# Nanobody substitutions against a bacterial Uma2 family endonuclease

The target is a bacterial Uma2 family endonuclease.

Target sequence: MSTAARPLPYMPTFLNEASMAKFSTARYDRIVETGLLTPEDNVELLENYVVLKMSKNPAHDGTALRVRKRLTRALSPGWDIREQGTLALSDSRPEPDFSVVREDPSDYTTRHPTATDTALVIEIANTSIQRDKARIYARAGLVCYWIVNLEDRRIEVHTQPSGPGDSPAYASVQTFAPGDTVPLVLDGATVAAIPAADLLP

Starting nanobody, numbered sequentially along the chain: EVQLQESGGGLVQAGGSLRLSCAASGRTSGIRIMGWFRQAPGKEREFVAEISTSNGNTYYADSVKGRFTISRDNAKNTVYLQMNSLKPEDTAVYYCAALDISITVRSYWGQGTQVTVSS

Predicted structure:
């Protein structure tokens, strides 16, 4: 029996459920797998809600190119980079701009990586939704989460996730501005130091 | 705002057939998925079938595969559920649902139509 403390679904006659699209991960996975939703729908599942992904623009895409180049240079054997690949979390199917995951014999053609498969997630954005994603990633125990904040021109590195609980969060947030160097840490070892100016437009 | 109106429910003998209809009205241009759920007394609402309004792909619950067929008439913003070989365990209130993907992502539900299958 579930121990959920969630409010019951409200379906009173004077309210409708038009405000939010709540999906189980199983329903979401089936709808994606069967093609009822396609990449063109530009959605992801966050805390059981189907939400629109952020629009992409030249600043986002140019930053993504810079991040890809630097990650590719820095990555050691045993790790792979995924771009916009789905992570399988208990209540979410986020599609972060980048994730660094452990190599899988099938290259993840038979399953999505989980938080324990993942050493780093990177989101390029400048909205409050990235802060909501921090909660999701911290709940999942994802060890390192970067927000490449285009609006403020800084990189936020979130570490020490709390794991599951009522108020999941990262205990440490370090910020890096142009002029600073961002450590790329995989499994507790710094494998590269990347000038923040190389990632920020 | 989207409104969904179900019709076609009723009483039928086991082994019989019914066809449910769900008409969508209002701002329907963002609807990407329409489908059917059902709820028997004392049970949780469960998925029955869904169809994409853009490419026609379908998905069915295991309990209805081979017996139920979902189809659509996009010109009329209407989906149908053809229910064949009905069983007493299909007795439920059947709800139409729609997923709207436009400026925001929203779900809409109809008020439901009763299907009763007598043995």
């Amino acid at each position: 029996m579930s121990t959920a403390a969630r409010p019951l679904p409200y379906m009173p006659t004077f309210l409708n459920e038009a405000s939010m699209a709540k999906f189980s991960t199983a329903r979401y996975d089936r709808i994606v797998e069967t093609g009822l939703l396609t990449p063109e729908d530009n959605v992801e599942l966050l805390e059981n809600y189907v939400v629109l992904k952020m629009s992409k623009n030249p600043a986002h895409d140019g930053t993504a190119l810079r991040v890809r180049k630097r990650l590719t240079r820095a990555l050691s054997p045993g790790w792979d980079i995924r771009e916009q690949g789905t992570l399988a979390l208990s209540d979410s199917r986020p599609e972060p701009d980048f994730s660094v995951v452990r190599e899988d014999p099938s290259d993840y053609t038979t399953r999505h990586p989980t938080a324990t498969d993942t050493a780093l997630v990177i989101e390029i954005a400048n909205t409050s939704i990235q802060r909501d994603k921090a909660r999701i990633y911290a709940r999942a125990g994802l060890v390192c989460y970067w927000i490449v904040n285009l609006e403020d021109r800084r990189i936020e590195v979130h570490t020490q996730p709390s794991g599951p609980g009522d108020s999941p969060a990262y205990a440490s947030v370090q910020t890096f501005a142009p002029g600073d160097t961002v450590p790329l840490v995989l499994d507790g070892a710094t494998v590269a130091a990347i000038p923040a100016a190389d990632l920020l437009p | 705002e989207v409104q969904l109106q179900e019709s076609g429910g009723g009483l039928v003998q086991a082994g019989g057939s019914l066809r449910l209809s769900c008409a969508a009205s209002g701002r329907t241009s963002g609807i990407r998925i329409m489908g059917w759920f059902r709820q028997a007394p004392g049970k949780e609402r469960e998925f029955v079938a869904e169809i994409s309004t853009s490419n026609g792909n379908t998905y069915y619950a295991d309990s209805v595969k081979g017996r139920f067929t979902i189809s659509r008439d996009n010109a009329k913003n209407t989906v149908y559920l053809q229910m064949n070989s009905l069983k007493p365990e299909d007795t439920a209130v059947y709800y139409c649902a729609a997923l709207d993907i436009s400026i925001t992502v929203r779900s809409y539900w109809g008020q439901g139509t009763q299907v009763t299958v007598s043995s």

All structures and changes in binding are computational predictions, and none has been confirmed by measurement.

## Round 1

With Tyr59→Ser and Arg106→Val, predicted binding improves over the starting design. In CDR2, Tyr59 hydrogen-bonds to target Arg30 and rests against Arg30 and Thr34, both helical residues. The smaller serine lies against target Thr34 and Leu36 instead, and binder Asn57 gains contact with target Gly35, perhaps because the loop settles closer. In CDR3, Arg106 contacts target Ala18, whereas valine only grazes Ser19. Neither substitution can be credited alone, and both enter the working design.

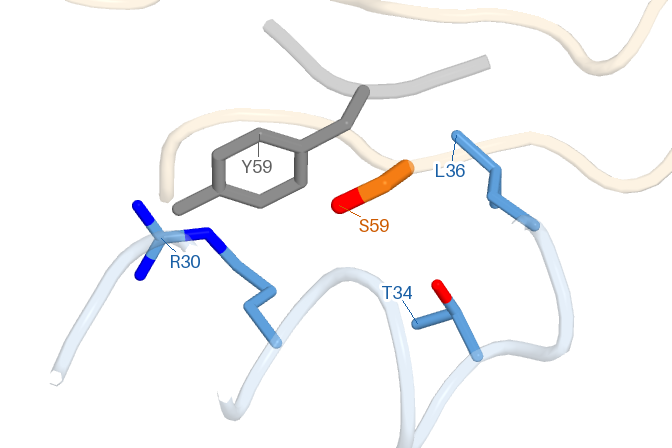
Tyr59→Ser beside target Arg30, Thr34 and Leu36, with the old side chain in gray, the new one in orange and target residues in blue. These views use one predicted model apiece and draw its polar contacts as dashes; some don't hold up in repeat predictions, and the text doesn't count them.

## Round 2

Modelling places Ser59→Gly with Thr104→Pro below the working design. Glycine has no side chain, so position 59 gives up target Thr34 and keeps only a faint contact with Leu36. In CDR3, Thr104 brushes target Leu52, while proline sits against Asn16, and binder Ile103 now packs against Leu52. These gains may not offset the lost CDR2 packing, or proline may constrain the loop unfavorably. The pair is discarded.

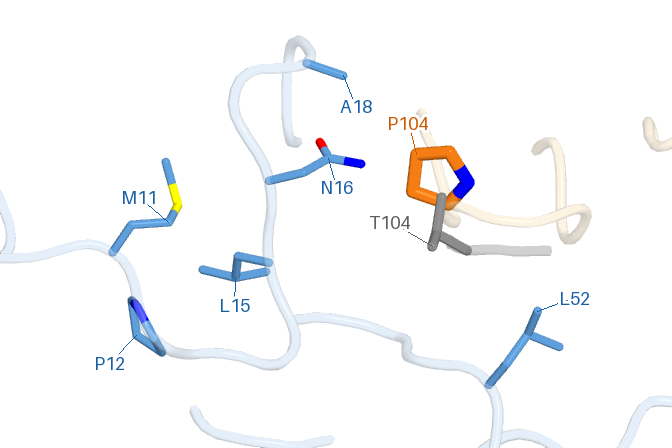
Thr104→Pro with target Leu15, Asn16, Ala18 and Leu52 among the residues drawn.

## Round 3

With Arg32→Gly and Ser59→Asp, the nanobody likely ranks far below the working design. No reliable pose emerges, so only the earlier contacts can inform an explanation. Glycine removes the salt bridge from CDR1 Arg32 to target Asp41. Aspartate puts a charge where serine meets target Thr34 and the hydrophobic Leu36. Either could be costly, and neither is kept.

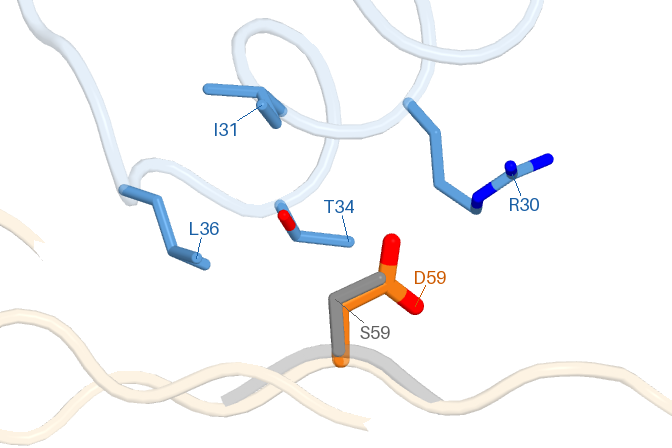
Ser59→Asp, laid onto the earlier pose, near target Arg30, Ile31, Thr34 and Leu36.

## Round 4

With Ser54→Arg and Ser102→Gly, computed binding comes out stronger than for the working design. Ser54 in CDR2 has no persistent target contact, but the long, positively charged arginine reaches target Asp41 and joins binder Arg32 in pairing with it. Position 102 in CDR3 only skims target Leu52, before and after. The added salt bridge is the more evident explanation, although glycine could help by freeing the loop backbone. Both substitutions are carried forward.

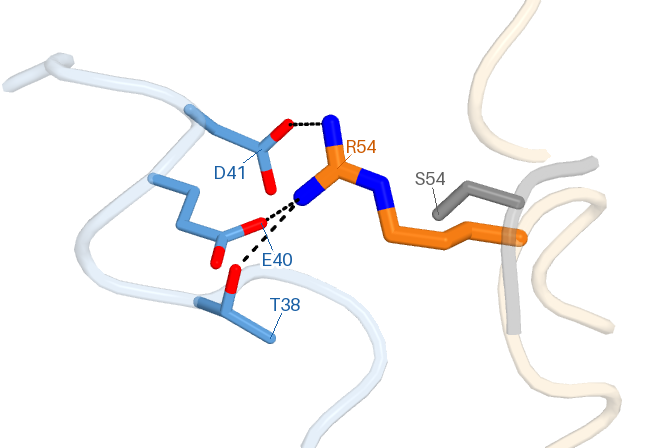
Ser54→Arg beside target Thr38, Glu40 and Asp41.

## Round 5

When Ser59→Phe and Val105→Tyr are introduced, predicted affinity falls sharply, and the complex cannot be modelled with confidence. In the current working design, Ser59 hydrogen-bonds to target Arg30 and contacts Thr34, and phenylalanine lacks the hydroxyl for such a bond. CDR3 Val105 fits against the target strand residues Val50, Val51 and Leu52, where tyrosine may be too large. Since the starting design accommodates an aromatic ring at 59, crowding at 105 is a plausible but untested cause. The working design stands.

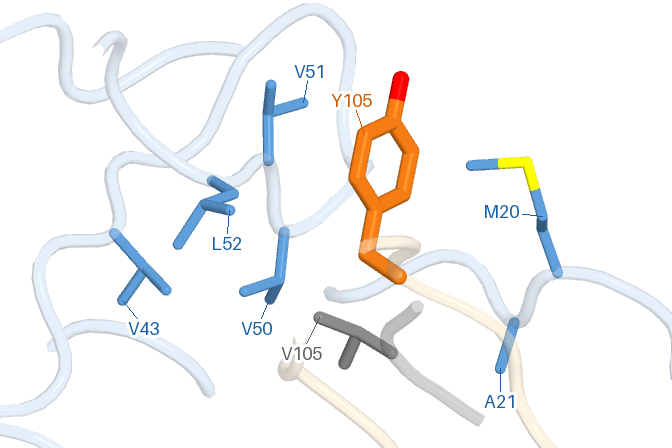
Val105→Tyr among target Met20, Ala21, Val43, Val50, Val51 and Leu52.

## Round 6

For Ser52→Asn with Thr104→Ser, modelled binding suffers greatly, and no dependable pose is found. Binder Ser52 in CDR2 lies against target Leu36, a nonpolar neighbor that may leave a larger amide short of space or hydrogen-bond partners. Thr104 has only marginal contact with target Leu52, so losing its methyl group looks milder, though an effect on loop shape is possible. Both substitutions are dropped.

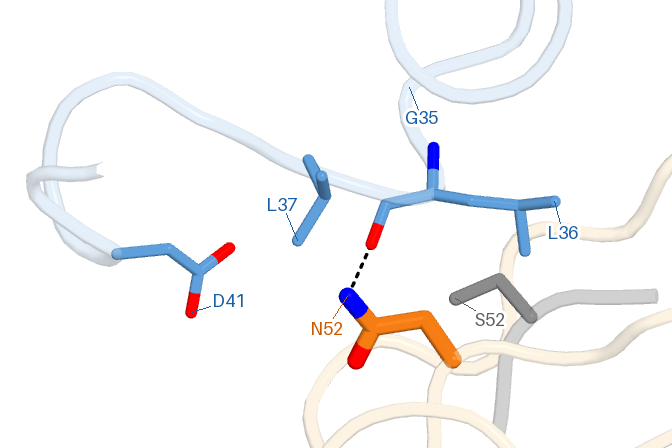
Ser52→Asn near target Gly35, Leu36, Leu37 and Asp41.

## Round 7

The calculation puts Asn55→Ile with Ser107→Ala well below the working design. Asn55 in CDR2 hydrogen-bonds to the backbone of target Gly35, while the nonpolar isoleucine holds no lasting contact. Ser107 in CDR3 shares a backbone-to-backbone hydrogen bond with target Ser19 and packs against Ala21, whereas alanine makes only glancing contacts from Ala18 to Ala21. Alanine has the same backbone groups, so that loss probably reflects displacement of the chain.

Target Arg30 also loses its packing with binder Phe47, its salt bridge with Glu50 and its hydrogen bond with Ser59. The interface appears to loosen well beyond the substituted sites, and the pair is not retained.

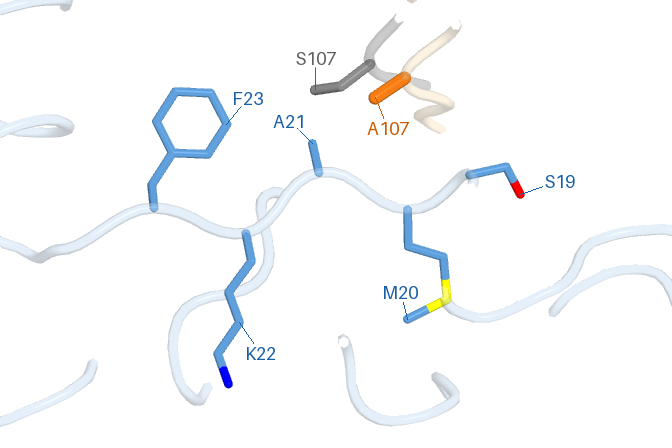
Ser107→Ala alongside target Ser19, Met20, Ala21, Lys22 and Phe23.

## Round 8

Carrying Ser59→Glu and Leu99→Phe, the nanobody is expected to bind far less well than the working design. Its placement on the target is uncertain. Glutamate could in principle pair with target Arg30, but it is much longer than the serine that fits between that residue and Thr34. Leu99 in CDR3 packs against target Phe23, and a rigid aromatic ring may not fit the same space. The two effects cannot be separated, and neither substitution is adopted.

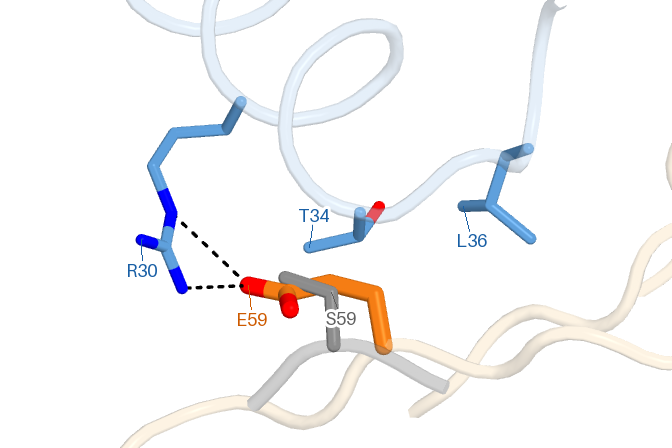
Ser59→Glu beside target Arg30, Thr34 and Leu36.

## Round 9

With Arg32→Ser and Arg54→Lys, predicted binding is about equal to that of the working design. Serine reduces the salt bridge between position 32 and target Asp41 to a slight contact, while Lys54 preserves the one made by Arg54. Binder Asn57 also gains a hydrogen bond to the backbone of target Gly35. One positive partner for Asp41 may therefore suffice here. The variant in round 3 has none, which could contribute to its result. With no clear gain, the working design keeps both arginines.

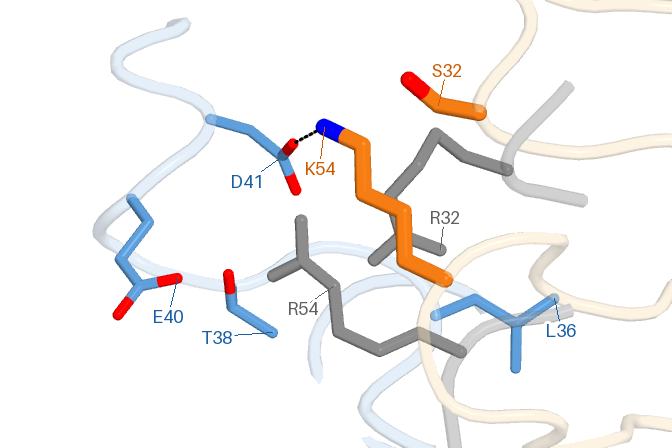
Arg32→Ser and Arg54→Lys near target Leu36, Thr38, Glu40 and Asp41.

## Round 10

On introducing Ile103→Trp and Val105→Met, computed affinity drops steeply, with no trustworthy pose. Ile103 in CDR3 sits at the fringe of target Leu52, and tryptophan adds considerable bulk there. Methionine keeps position 105 hydrophobic but replaces the compact, branched valine on target Val50, Val51 and Leu52 with a long, flexible chain. Together with round 5, this suggests limited room at 105, though neither round isolates that position. The pair is set aside.

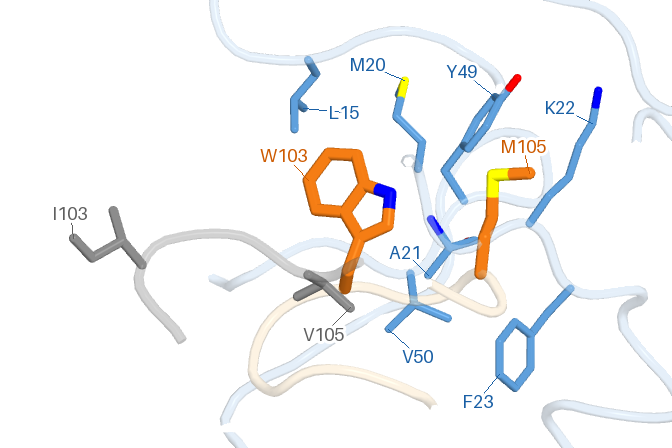
Val105→Met and Ile103→Trp, laid onto the earlier pose, with target Leu15, Met20, Ala21, Phe23 and Val50 among the residues drawn.

## Round 11

In the case of Gly102→Asp with Ser107→Pro, predicted binding deteriorates markedly, and the binding mode is unresolved. Aspartate brings a charge and a less flexible backbone to a position bordering the hydrophobic target Leu52. Proline lacks a backbone NH and restricts the chain, so it could disrupt the main-chain hydrogen bond from binder position 107 to target Ser19, along with the packing on Ala21. Neither substitution goes forward.

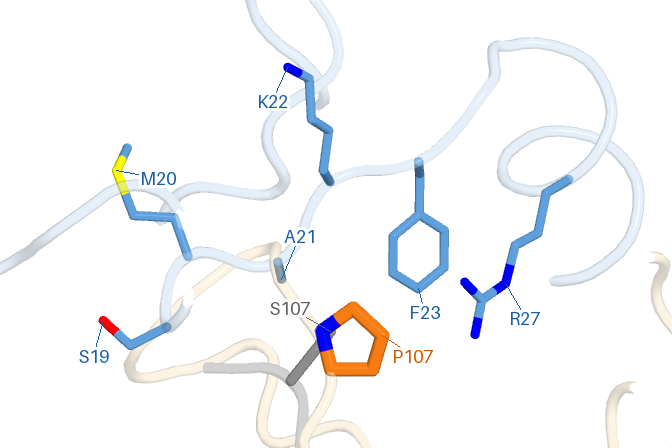
Ser107→Pro, laid onto the earlier pose, near target Ser19 to Phe23 and Arg27.

## Round 12

Modelling ranks Arg54→Pro with Asn57→Phe far beneath the working design and yields no convincing complex. Proline removes one salt bridge to target Asp41 and stiffens CDR2. Phenylalanine replaces the amide of Asn57, a residue that hydrogen-bonds to the backbone of target Thr34. Because the starting design docks without a salt bridge from 54, a distorted loop or the lost hydrogen bond may matter more than the charge. The working design is unchanged.

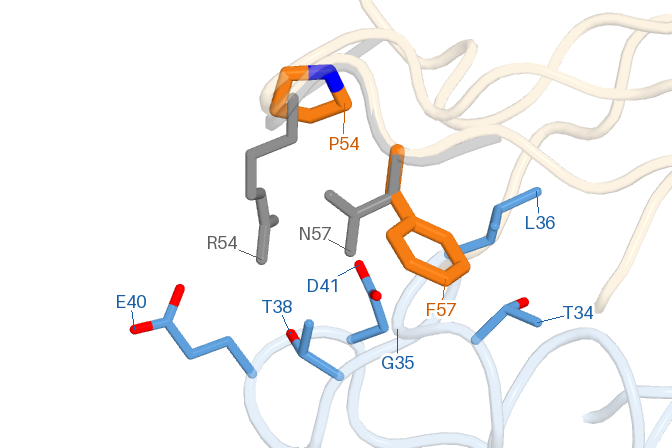
Asn57→Phe and Arg54→Pro, laid onto the earlier pose, near target Thr34, Gly35, Leu36, Thr38, Glu40 and Asp41.

## Round 13

With Ser52→Ile and Val106→Gln, the nanobody likely binds much more weakly than the working design, and no pose is well supported. Isoleucine matches the nonpolar character of target Leu36 but, like asparagine in round 6, is larger than the binder's Ser52, so space may be the constraint. Glutamine replaces a valine that by now packs against target Ser19. Length alone is an unlikely problem at 106, since the starting design has arginine there. Both substitutions are discarded.

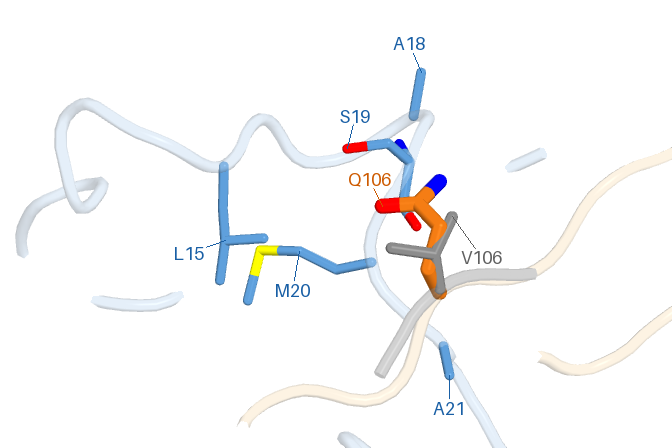
Val106→Gln, laid onto the earlier pose, near target Leu15 and Ala18 to Ala21.

## Round 14

With Thr104→Asp and Val106→Arg, modelled binding comes out stronger than for the working design. Asp104 remains peripheral, lightly touching target Leu15 as well as Leu52. Arg106, the starting residue restored, trades valine's contact with target Ser19 for packing against Leu15, presumably through the aliphatic part of its side chain. Binder Asn57 adds a hydrogen bond to the backbone of target Gly35.

Neither new charge forms a salt bridge with the target, and the contacts explain the gain only partly. Position 106 changes in opposite directions here and in round 1, so its effect may depend on context or be outweighed by the accompanying substitution. Both changes join the working design.

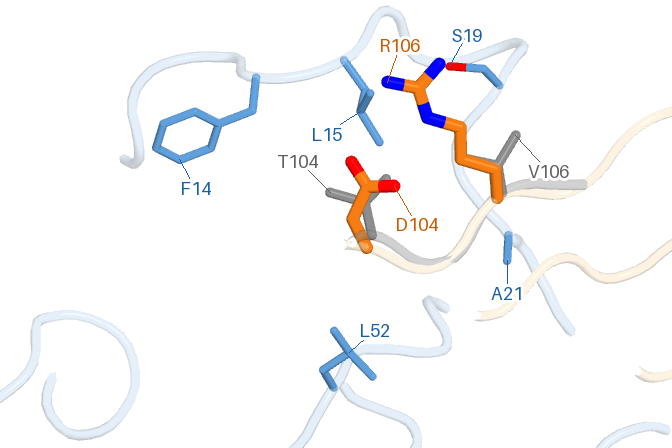
Val106→Arg and Thr104→Asp near target Phe14, Leu15, Ser19, Ala21 and Leu52.

## Round 15

When Leu99→Tyr and Arg106→Gln are put into the nanobody, predicted affinity falls substantially. Tyrosine keeps leucine's contact with target Phe23 and adds Ala21, while glutamine loses Leu15 and finds no stable replacement. The pose shifts, separating binder Phe47 from target Arg30, binder Ile101 from target Asp41, and binder Val105 from target Val51. The larger ring may push the nanobody out of position, consistent with round 8, although glutamine at 106 also appears in the unfavorable round 13. The pair is not kept.

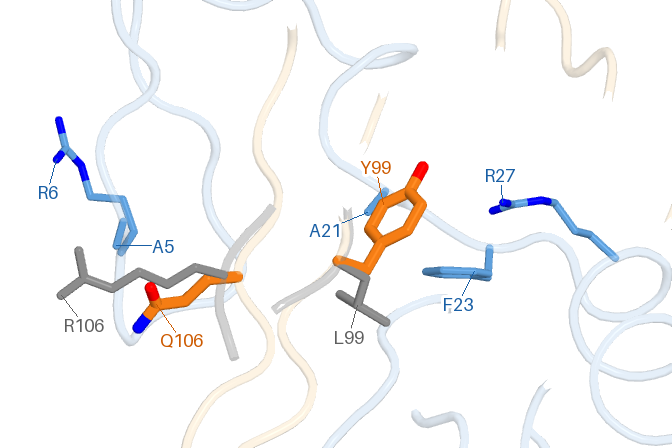
Leu99→Tyr and Arg106→Gln, with the old binder laid onto the new pose, near target Ala5, Arg6, Ala21, Phe23 and Arg27.

## Final design and target preferences

The best design is that of round 14, which carries Ser54→Arg, Tyr59→Ser, Ser102→Gly and Thr104→Asp relative to the start. It is predicted to bind far better than the starting nanobody, with a confidently modelled interface.

Final sequence: EVQLQESGGGLVQAGGSLRLSCAASGRTSGIRIMGWFRQAPGKEREFVAEISTRNGNTSYADSVKGRFTISRDNAKNTVYLQMNSLKPEDTAVYYCAALDIGIDVRSYWGQGTQVTVSS

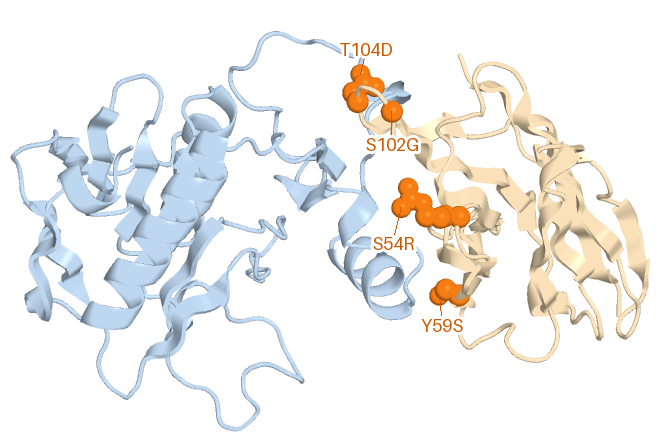
The whole final complex, with the target in pale blue, the binder in pale orange and side chains that differ from the start as orange spheres.

The predictions favor positive charge facing target Asp41, supplied by binder Arg32 and Arg54, although lysine at 54 serves about as well even with serine at 32. In the framework, binder Glu50 pairs with target Arg27, while Phe37 and Phe47 pack against target Arg27 and Arg30, respectively. Along target Thr34 to Leu37, the favored binder has small serines at 52 and 59, asparagines at 55 and 57 to hydrogen-bond with the target backbone, and the hydrophobic Ile33 against target Ile31, Leu36 and Leu37.

In CDR3, the models favor moderately sized aliphatic residues: Leu99 on target Phe23, Ile101 on target Asp41 and Val43, and Val105 on target Val50 to Leu52. Binder Ser107 holds a backbone hydrogen bond to target Ser19, and Arg106 lies against target Leu15.

Because every substitution is tested in a pair, the cautions are inferences. The predictions disfavor larger side chains at binder positions 52, 99, 103 and 105, nonpolar replacements for Asn55 or Asn57, and proline at 54, 104 or 107. They also weigh against glycine, phenylalanine or acidic residues at 59, aspartate at 102, alanine at 107, glutamine at 106, and leaving target Asp41 without a positive partner.